# Mutating a nanobody against a Pseudomonas DUF305 protein

The target was a DUF305 domain-containing protein from Pseudomonas.

Target sequence: MKSESMPMPSEQMDHSKMDGMKKMGGMSKTGDVDYDFAANMRMHHQMAVKMAQAELKSGKNPEMLRMAKDIIAAQEKEIAVFDQWIKTNKKP

Starting nanobody, numbered sequentially along the chain: QVQLQESGGGLVQPGGSLRLSCAASGTDFELYAAGWYRQAPGKERELVASIYSSGDTEYAESVEGRFTISRDNVKNTLYLQMNSLKPEDTAMYYCRDIISDSWGQGTQVTVSS

Here is the predicted structure of the unmutated complex.
Amino acid sequence: MKSESMPMPSEQMDHSKMDGMKKMGGMSKTGDVDYDFAANMRMHHQMAVKMAQAELKSGKNPEMLRMAKDIIAAQEKEIAVFDQWIKTNKKP
Amino acid sequence: QVQLQESGGGLVQPGGSLRLSCAASGTDFELYAAGWYRQAPGKERELVASIYSSGDTEYAESVEGRFTISRDNVKNTLYLQMNSLKPEDTAMYYCRDIISDSWGQGTQVTVSS
């Protein structure tokens, strides 16, 4: 995976490689490291909560169901923190 | 995908009460973390109350002790009980699913003599 594809004039350019990938679309790449972290982690957390909710709906294993509940509880609070920080520090 | 519809707003005198409802529908998804927000004319939208999957709640200081957020998971409905209403509570009130960042269209609350 490469770090980046369309970077700014300097080498901090390498963002194209989060492959795991980067599938892309929704990643924030403004170059403000803190803003990009908050926005991208918020998106990551939304996906994790969605997966955990699917486990709660259809899963059968007690340990996995418990893990899903714990994931939702922790990450929903972090989503709220990211949202507030982004609102206060929003850039166009 | 969650669709949210608020109801229960209206005109009420100072000191009165209203109960807002927010019905969630769409794919089989419960409101796990949700909140009520409000926007008065010329002001930014602000958090009023939130409730999390644990049942923990948070309230804006200006409404604490007067408003109560609650949720009925069977009906997939979020509520806001508003007591001791003041003219300053006049605003459009919005329901939000915090996880998906989905919003309803709002319901107007007007507190006026």

All structures and binding effects here are model predictions, and experiments might show otherwise.

## 1. S53I

The binder's S53, in CDR2, hydrogen-bonded to the target's E76 through both backbone and side chain. According to the prediction, S53I made the binder worse at holding the target. Isoleucine lacks serine's hydroxyl, but with no reliable pose, the cause stayed unclear.

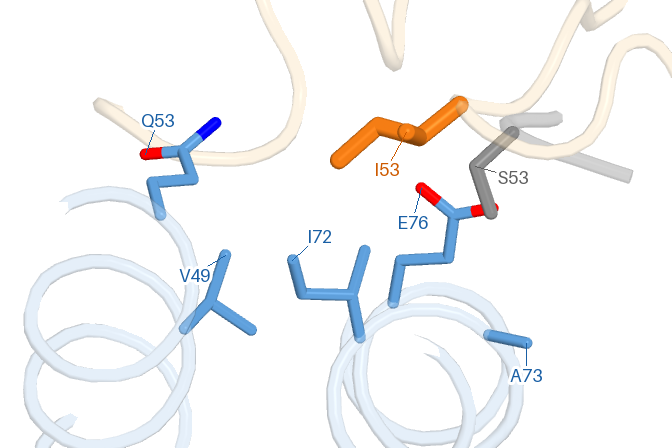
S53I near the target's I72, A73 and E76, with the old side chain gray, the new one orange and target residues blue. In every panel, a dashed line is a polar contact in that particular model; a bond that most other predictions lack is treated as absent in the text.

## 2. Y32F, D56E and D101Y

The binder's Y32 (CDR1) rested on the target's Q53, D56 (CDR2) formed a salt bridge with K77, and D101 (CDR3) grazed R42. With Y32F, D56E and D101Y together, the binder was predicted to underperform the baseline. Its placement was uncertain, and no single mutation could be blamed.

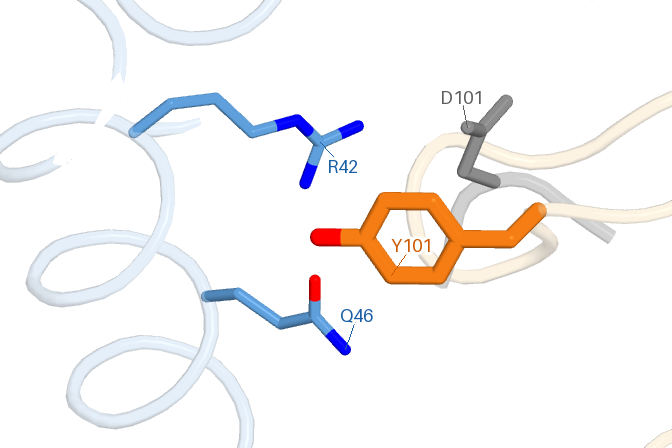
D101Y near the target's R42 and Q46, overlaid on the baseline pose.

## 3. Y32R

Y32R put a flexible, positive side chain in place of the ring lying against the target's Q53. There was reason to expect weaker binding. The model found no dependable pose to explain why.

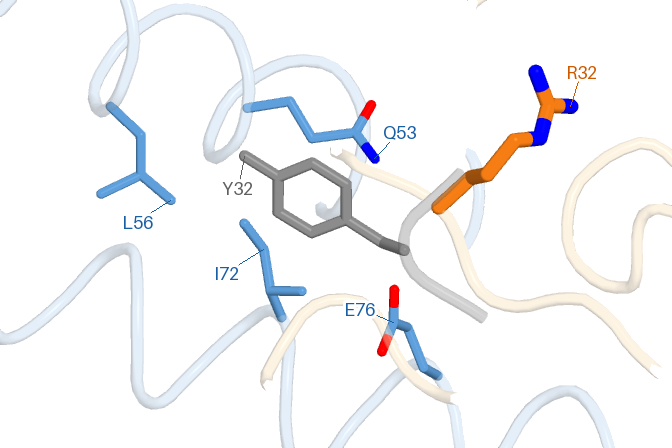
Y32R beside the target's Q53, L56, I72 and E76.

## 4. S54R

The binder's S54, in CDR2, only brushed the target's E76. S54R was predicted to make the binder far better at holding the target, and became the baseline. The arginine formed a salt bridge with the target's D70 and lay against A73. Its length and charge probably let it reach an acidic partner that serine could not.

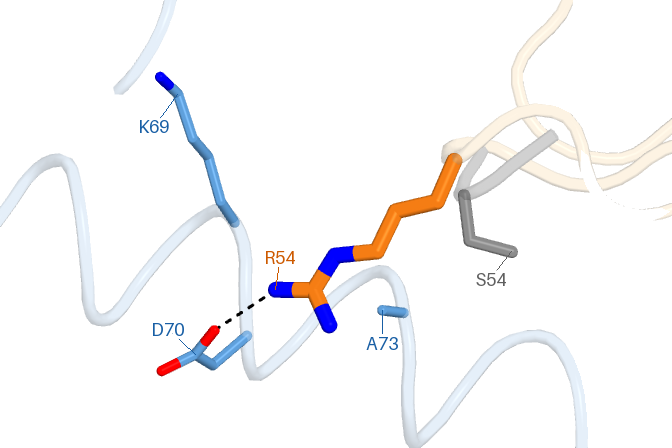
S54R with the target's K69, D70 and A73.

## 5. Y32G

In the new baseline, the binder's Y32 leaned on the target's Q53, L56 and I72. Y32G removed that side chain entirely. The variant outperformed the baseline in the prediction and replaced it.

Glycine made little contact itself, but its neighbors gained. The binder's L31 now packed against the target's Q53 and made a backbone hydrogen bond to it, while A33 made one to E76. Losing the ring apparently let CDR1 settle closer to the target.

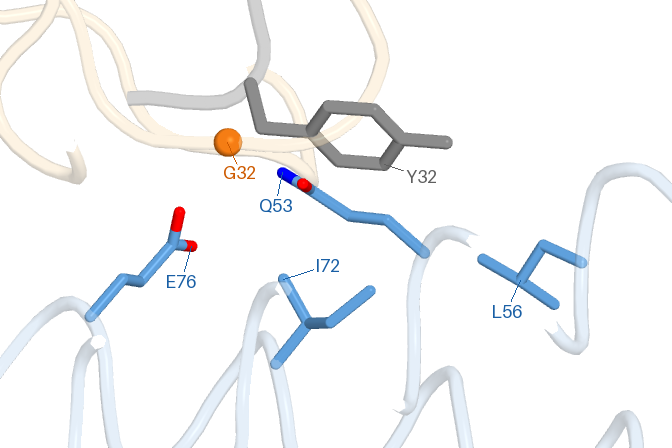
Y32G beside the target's Q53, L56, I72 and E76.

## 6. Y52L, D56F and I99L

The binder's Y52 (CDR2) covered the target's E76, K77 and A80, and D56 paired with K77. I99 (CDR3) nestled against Q46, V49 and E76, with a backbone hydrogen bond to R42. Combining Y52L, D56F and I99L was expected to weaken binding greatly. No trustworthy pose emerged. Phenylalanine cannot keep the salt bridge, but either leucine could also have contributed.

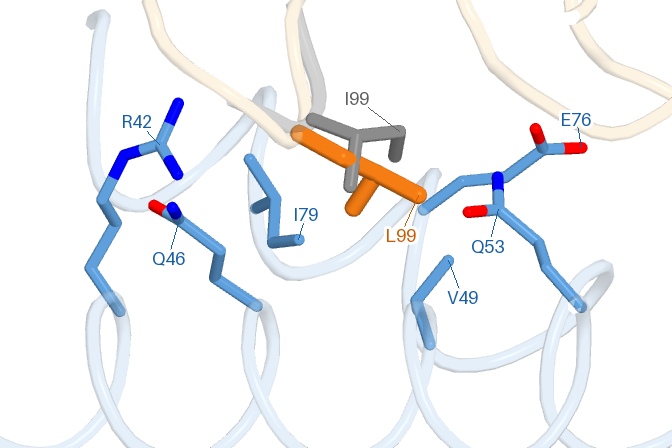
I99L near the target's R42, Q46, V49 and E76, overlaid on the baseline pose.

## 7. S100Q

The binder's S100, in CDR3, skimmed the target's Q46 and K50. According to the prediction, S100Q left the binder about as good at holding the target, and it was not kept. The longer glutamine rested against K50, a contact that seemed to add little.

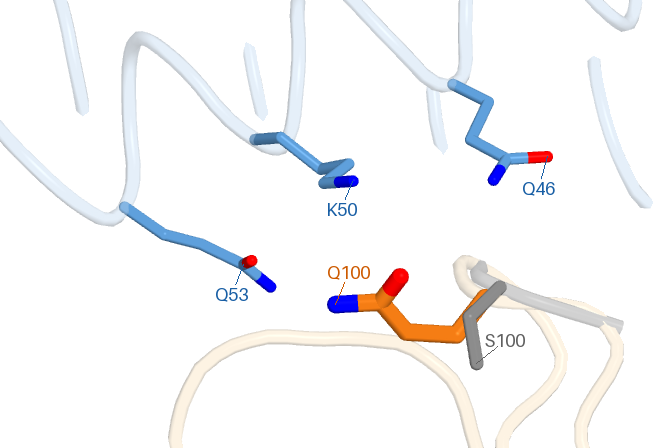
S100Q near the target's Q46, K50 and Q53.

## 8. Y52F

Y52F took the hydroxyl off the ring covering the target's E76, K77 and A80. The variant was predicted to perform much like the baseline, which stayed. Phenylalanine touched the same residues, suggesting that the hydroxyl was dispensable.

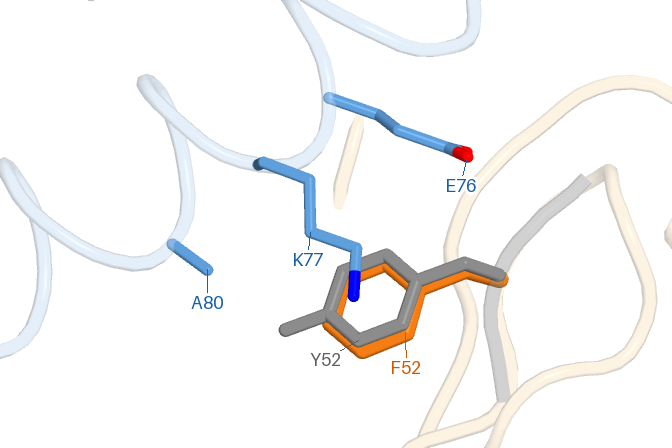
Y52F against the target's E76, K77 and A80.

## 9. G32E, S53G and D56E

The binder's G32 lightly touched the target's Q53, I72 and E76, while S53 hydrogen-bonded to E76 and D56 paired with K77. There was reason to expect far weaker binding from G32E, S53G and D56E together. The pose was unreliable. A glutamate at 32 might crowd CDR1 or repel the target's E76, but its effect was not isolated.

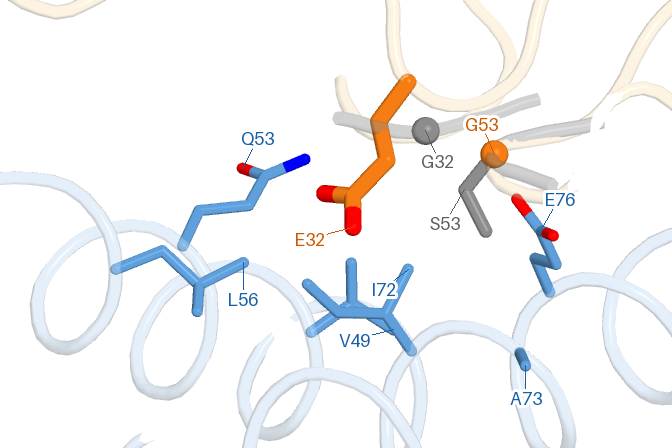
S53G and G32E near the target's Q53, I72 and E76, overlaid on the baseline pose.

## 10. G32F

G32F put a ring where glycine had only grazed the target's Q53, I72 and E76. The prediction made this binder far worse at holding the target. Phenylalanine packed against Q53, L56 and I72, as tyrosine had, but the binder's L31 lost its hold on Q53 and A33 lost its backbone bond to E76. Those neighboring contacts appeared to be worth more than a ring.

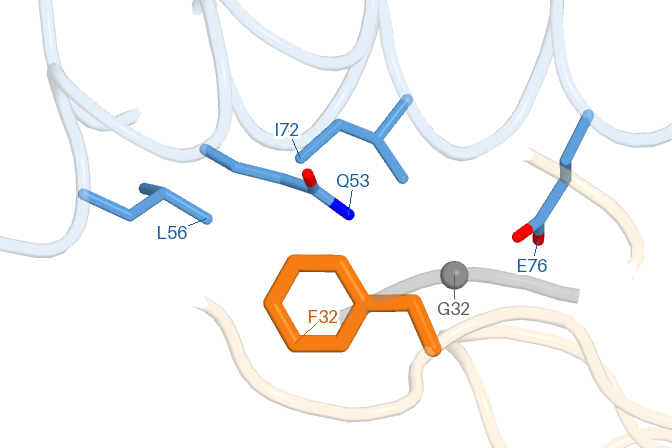
G32F beside the target's Q53, L56, I72 and E76.

## 11. I99Y

The binder's I99 sat against the target's Q46, V49 and E76, its backbone bonded to R42. With I99Y, the binder was predicted to fall far short of the baseline.

Tyrosine packed against V49 and Q53, and its backbone bond went to Q46 instead of R42. The binder's I98 also gained contact with the target's I79. The larger ring probably shifted CDR3 into a poorer fit.

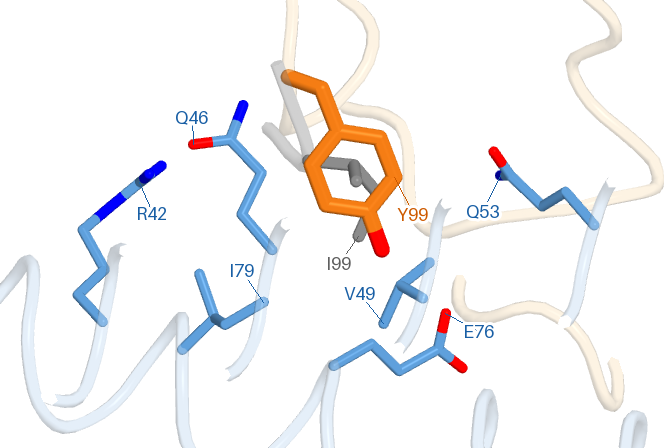
I99Y among the target's R42, Q46, V49, Q53, E76 and I79.

## 12. S53T, I99L and S100G

S53T altered the binder's hydrogen-bonding partner for the target's E76, I99L reshaped the side chain against Q46, V49 and E76, and S100G trimmed a residue grazing Q46 and K50. Binding was expected to be far weaker. Without a credible pose, the cause remained open, though both variants containing I99L had fared badly.

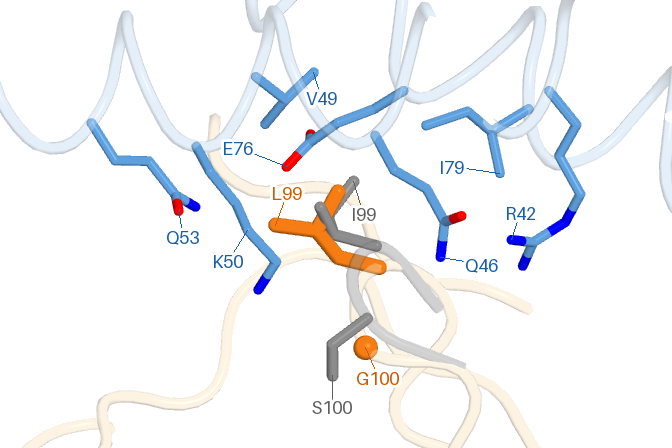
I99L and S100G near the target's R42, Q46, V49 and K50.

## 13. R96Y

The binder's R96, in CDR3, formed a salt bridge with the target's D83 but sat near the similarly charged R42. According to the prediction, R96Y made the binder worse at holding the target.

Tyrosine hydrogen-bonded to both residues. The binder's I98 gained contact with the target's I79, while I99 lost contact with Q46. Relieving the repulsion apparently did not make up for the lost salt bridge and altered packing.

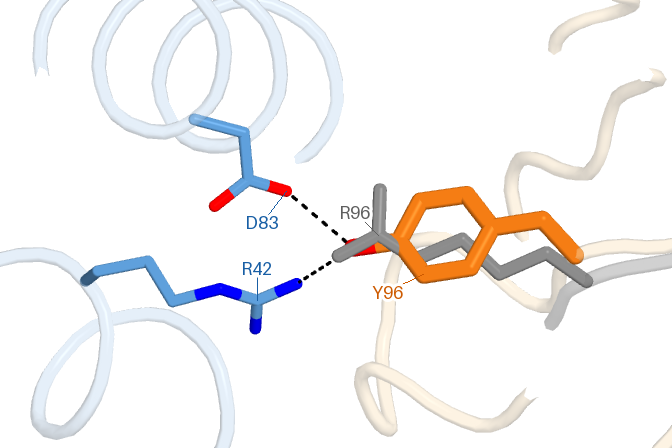
R96Y with the target's R42 and D83.

## 14. D28Y

The binder's D28, in CDR1, made a salt bridge with the target's K57. With D28Y, predicted performance roughly matched the baseline, so the aspartate stayed. Tyrosine lay against K57, perhaps trading charge pairing for packing of similar value.

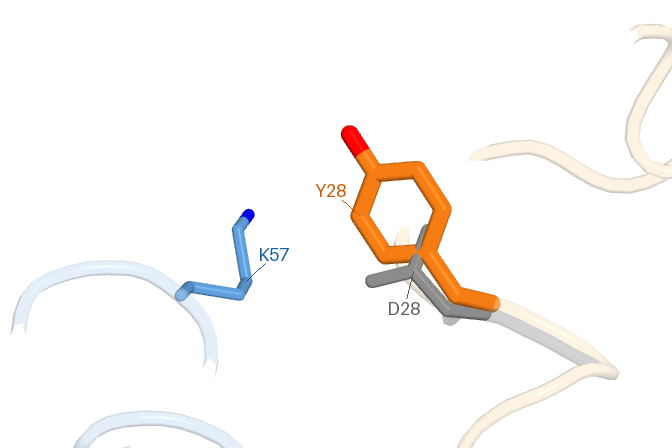
D28Y beside the target's K57, with the old binder overlaid on the new pose.

## 15. Y52F, S53I and S100N

The binder's Y52 covered the target's E76, K77 and A80, S53 hydrogen-bonded to E76, and S100 skimmed Q46 and K50. There was reason to expect stronger binding from Y52F, S53I and S100N together, and this variant became the baseline.

F52 kept its contacts with E76 and K77 but not A80. I53 retained the backbone bond to E76 and packed against K69, I72, A73 and E76, while N100 hydrogen-bonded to K50.

No one mutation could take the credit. Y52F alone had changed little, and S53I alone had hurt the starting design. Isoleucine's value may have depended on its surroundings, which now included G32 and R54.

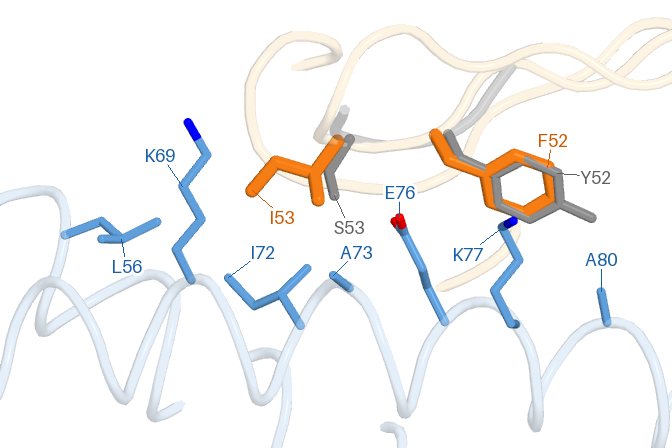
S53I and Y52F near the target's K69, I72, A73, E76 and K77.

## 16. R54V

The binder's R54 lay along the target's K69 and formed a salt bridge with D70. R54V was predicted to make the binder far worse at holding the target, and was dropped. Valine only brushed K69 and lost the bridge, supporting the idea that this position needed reach and positive charge.

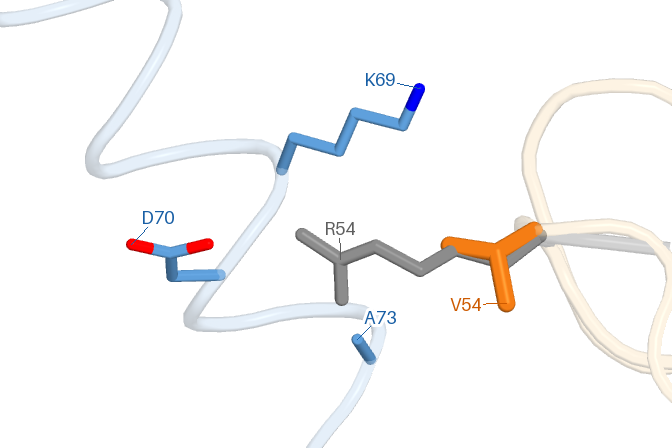
R54V with the target's K69, D70 and A73.

## What this target wants

The best design came from variant 15 and carried Y32G, Y52F, S53I, S54R and S100N. It had a confidently modelled interface and was predicted to bind far better than the starting nanobody.

Final sequence: QVQLQESGGGLVQPGGSLRLSCAASGTDFELGAAGWYRQAPGKERELVASIFIRGDTEYAESVEGRFTISRDNVKNTLYLQMNSLKPEDTAMYYCRDIINDSWGQGTQVTVSS

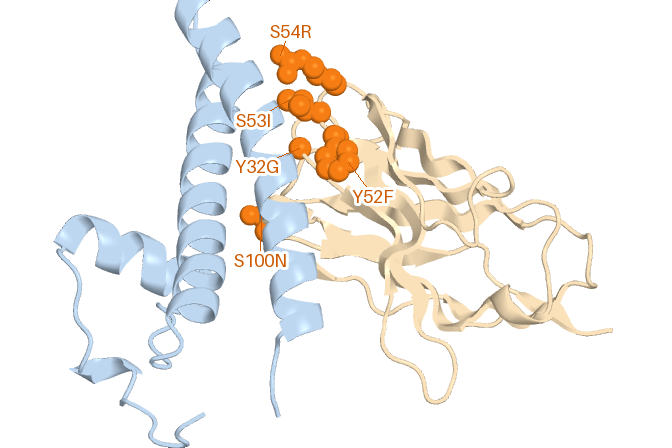
The final complex, with the target pale blue, the binder pale orange and side chains that differ from the start as orange spheres.

The predictions favored a binder that lay along the target's helices and paired with their charges. The clearest case was arginine at binder position 54, reaching the target's D70. R96 paired with the target's D83, and D56 and E58 with K77, although neither acid was tested alone.

In CDR1, the predictions favored glycine at 32, apparently so that L31 and A33 could make backbone bonds to the target's Q53 and E76. In CDR2, either ring worked at 52, and isoleucine at 53 was favored only in combination. In CDR3, I98 and I99 made backbone bonds to the target's R42, with I99 also packing against Q46, V49 and E76. Position 28 accepted aspartate or tyrosine, and 100 accommodated serine, glutamine or asparagine.

The predictions argued against bulk at 32, a short uncharged side chain at 54, and tyrosine at 96 or 99, even where a larger residue made new contacts of its own.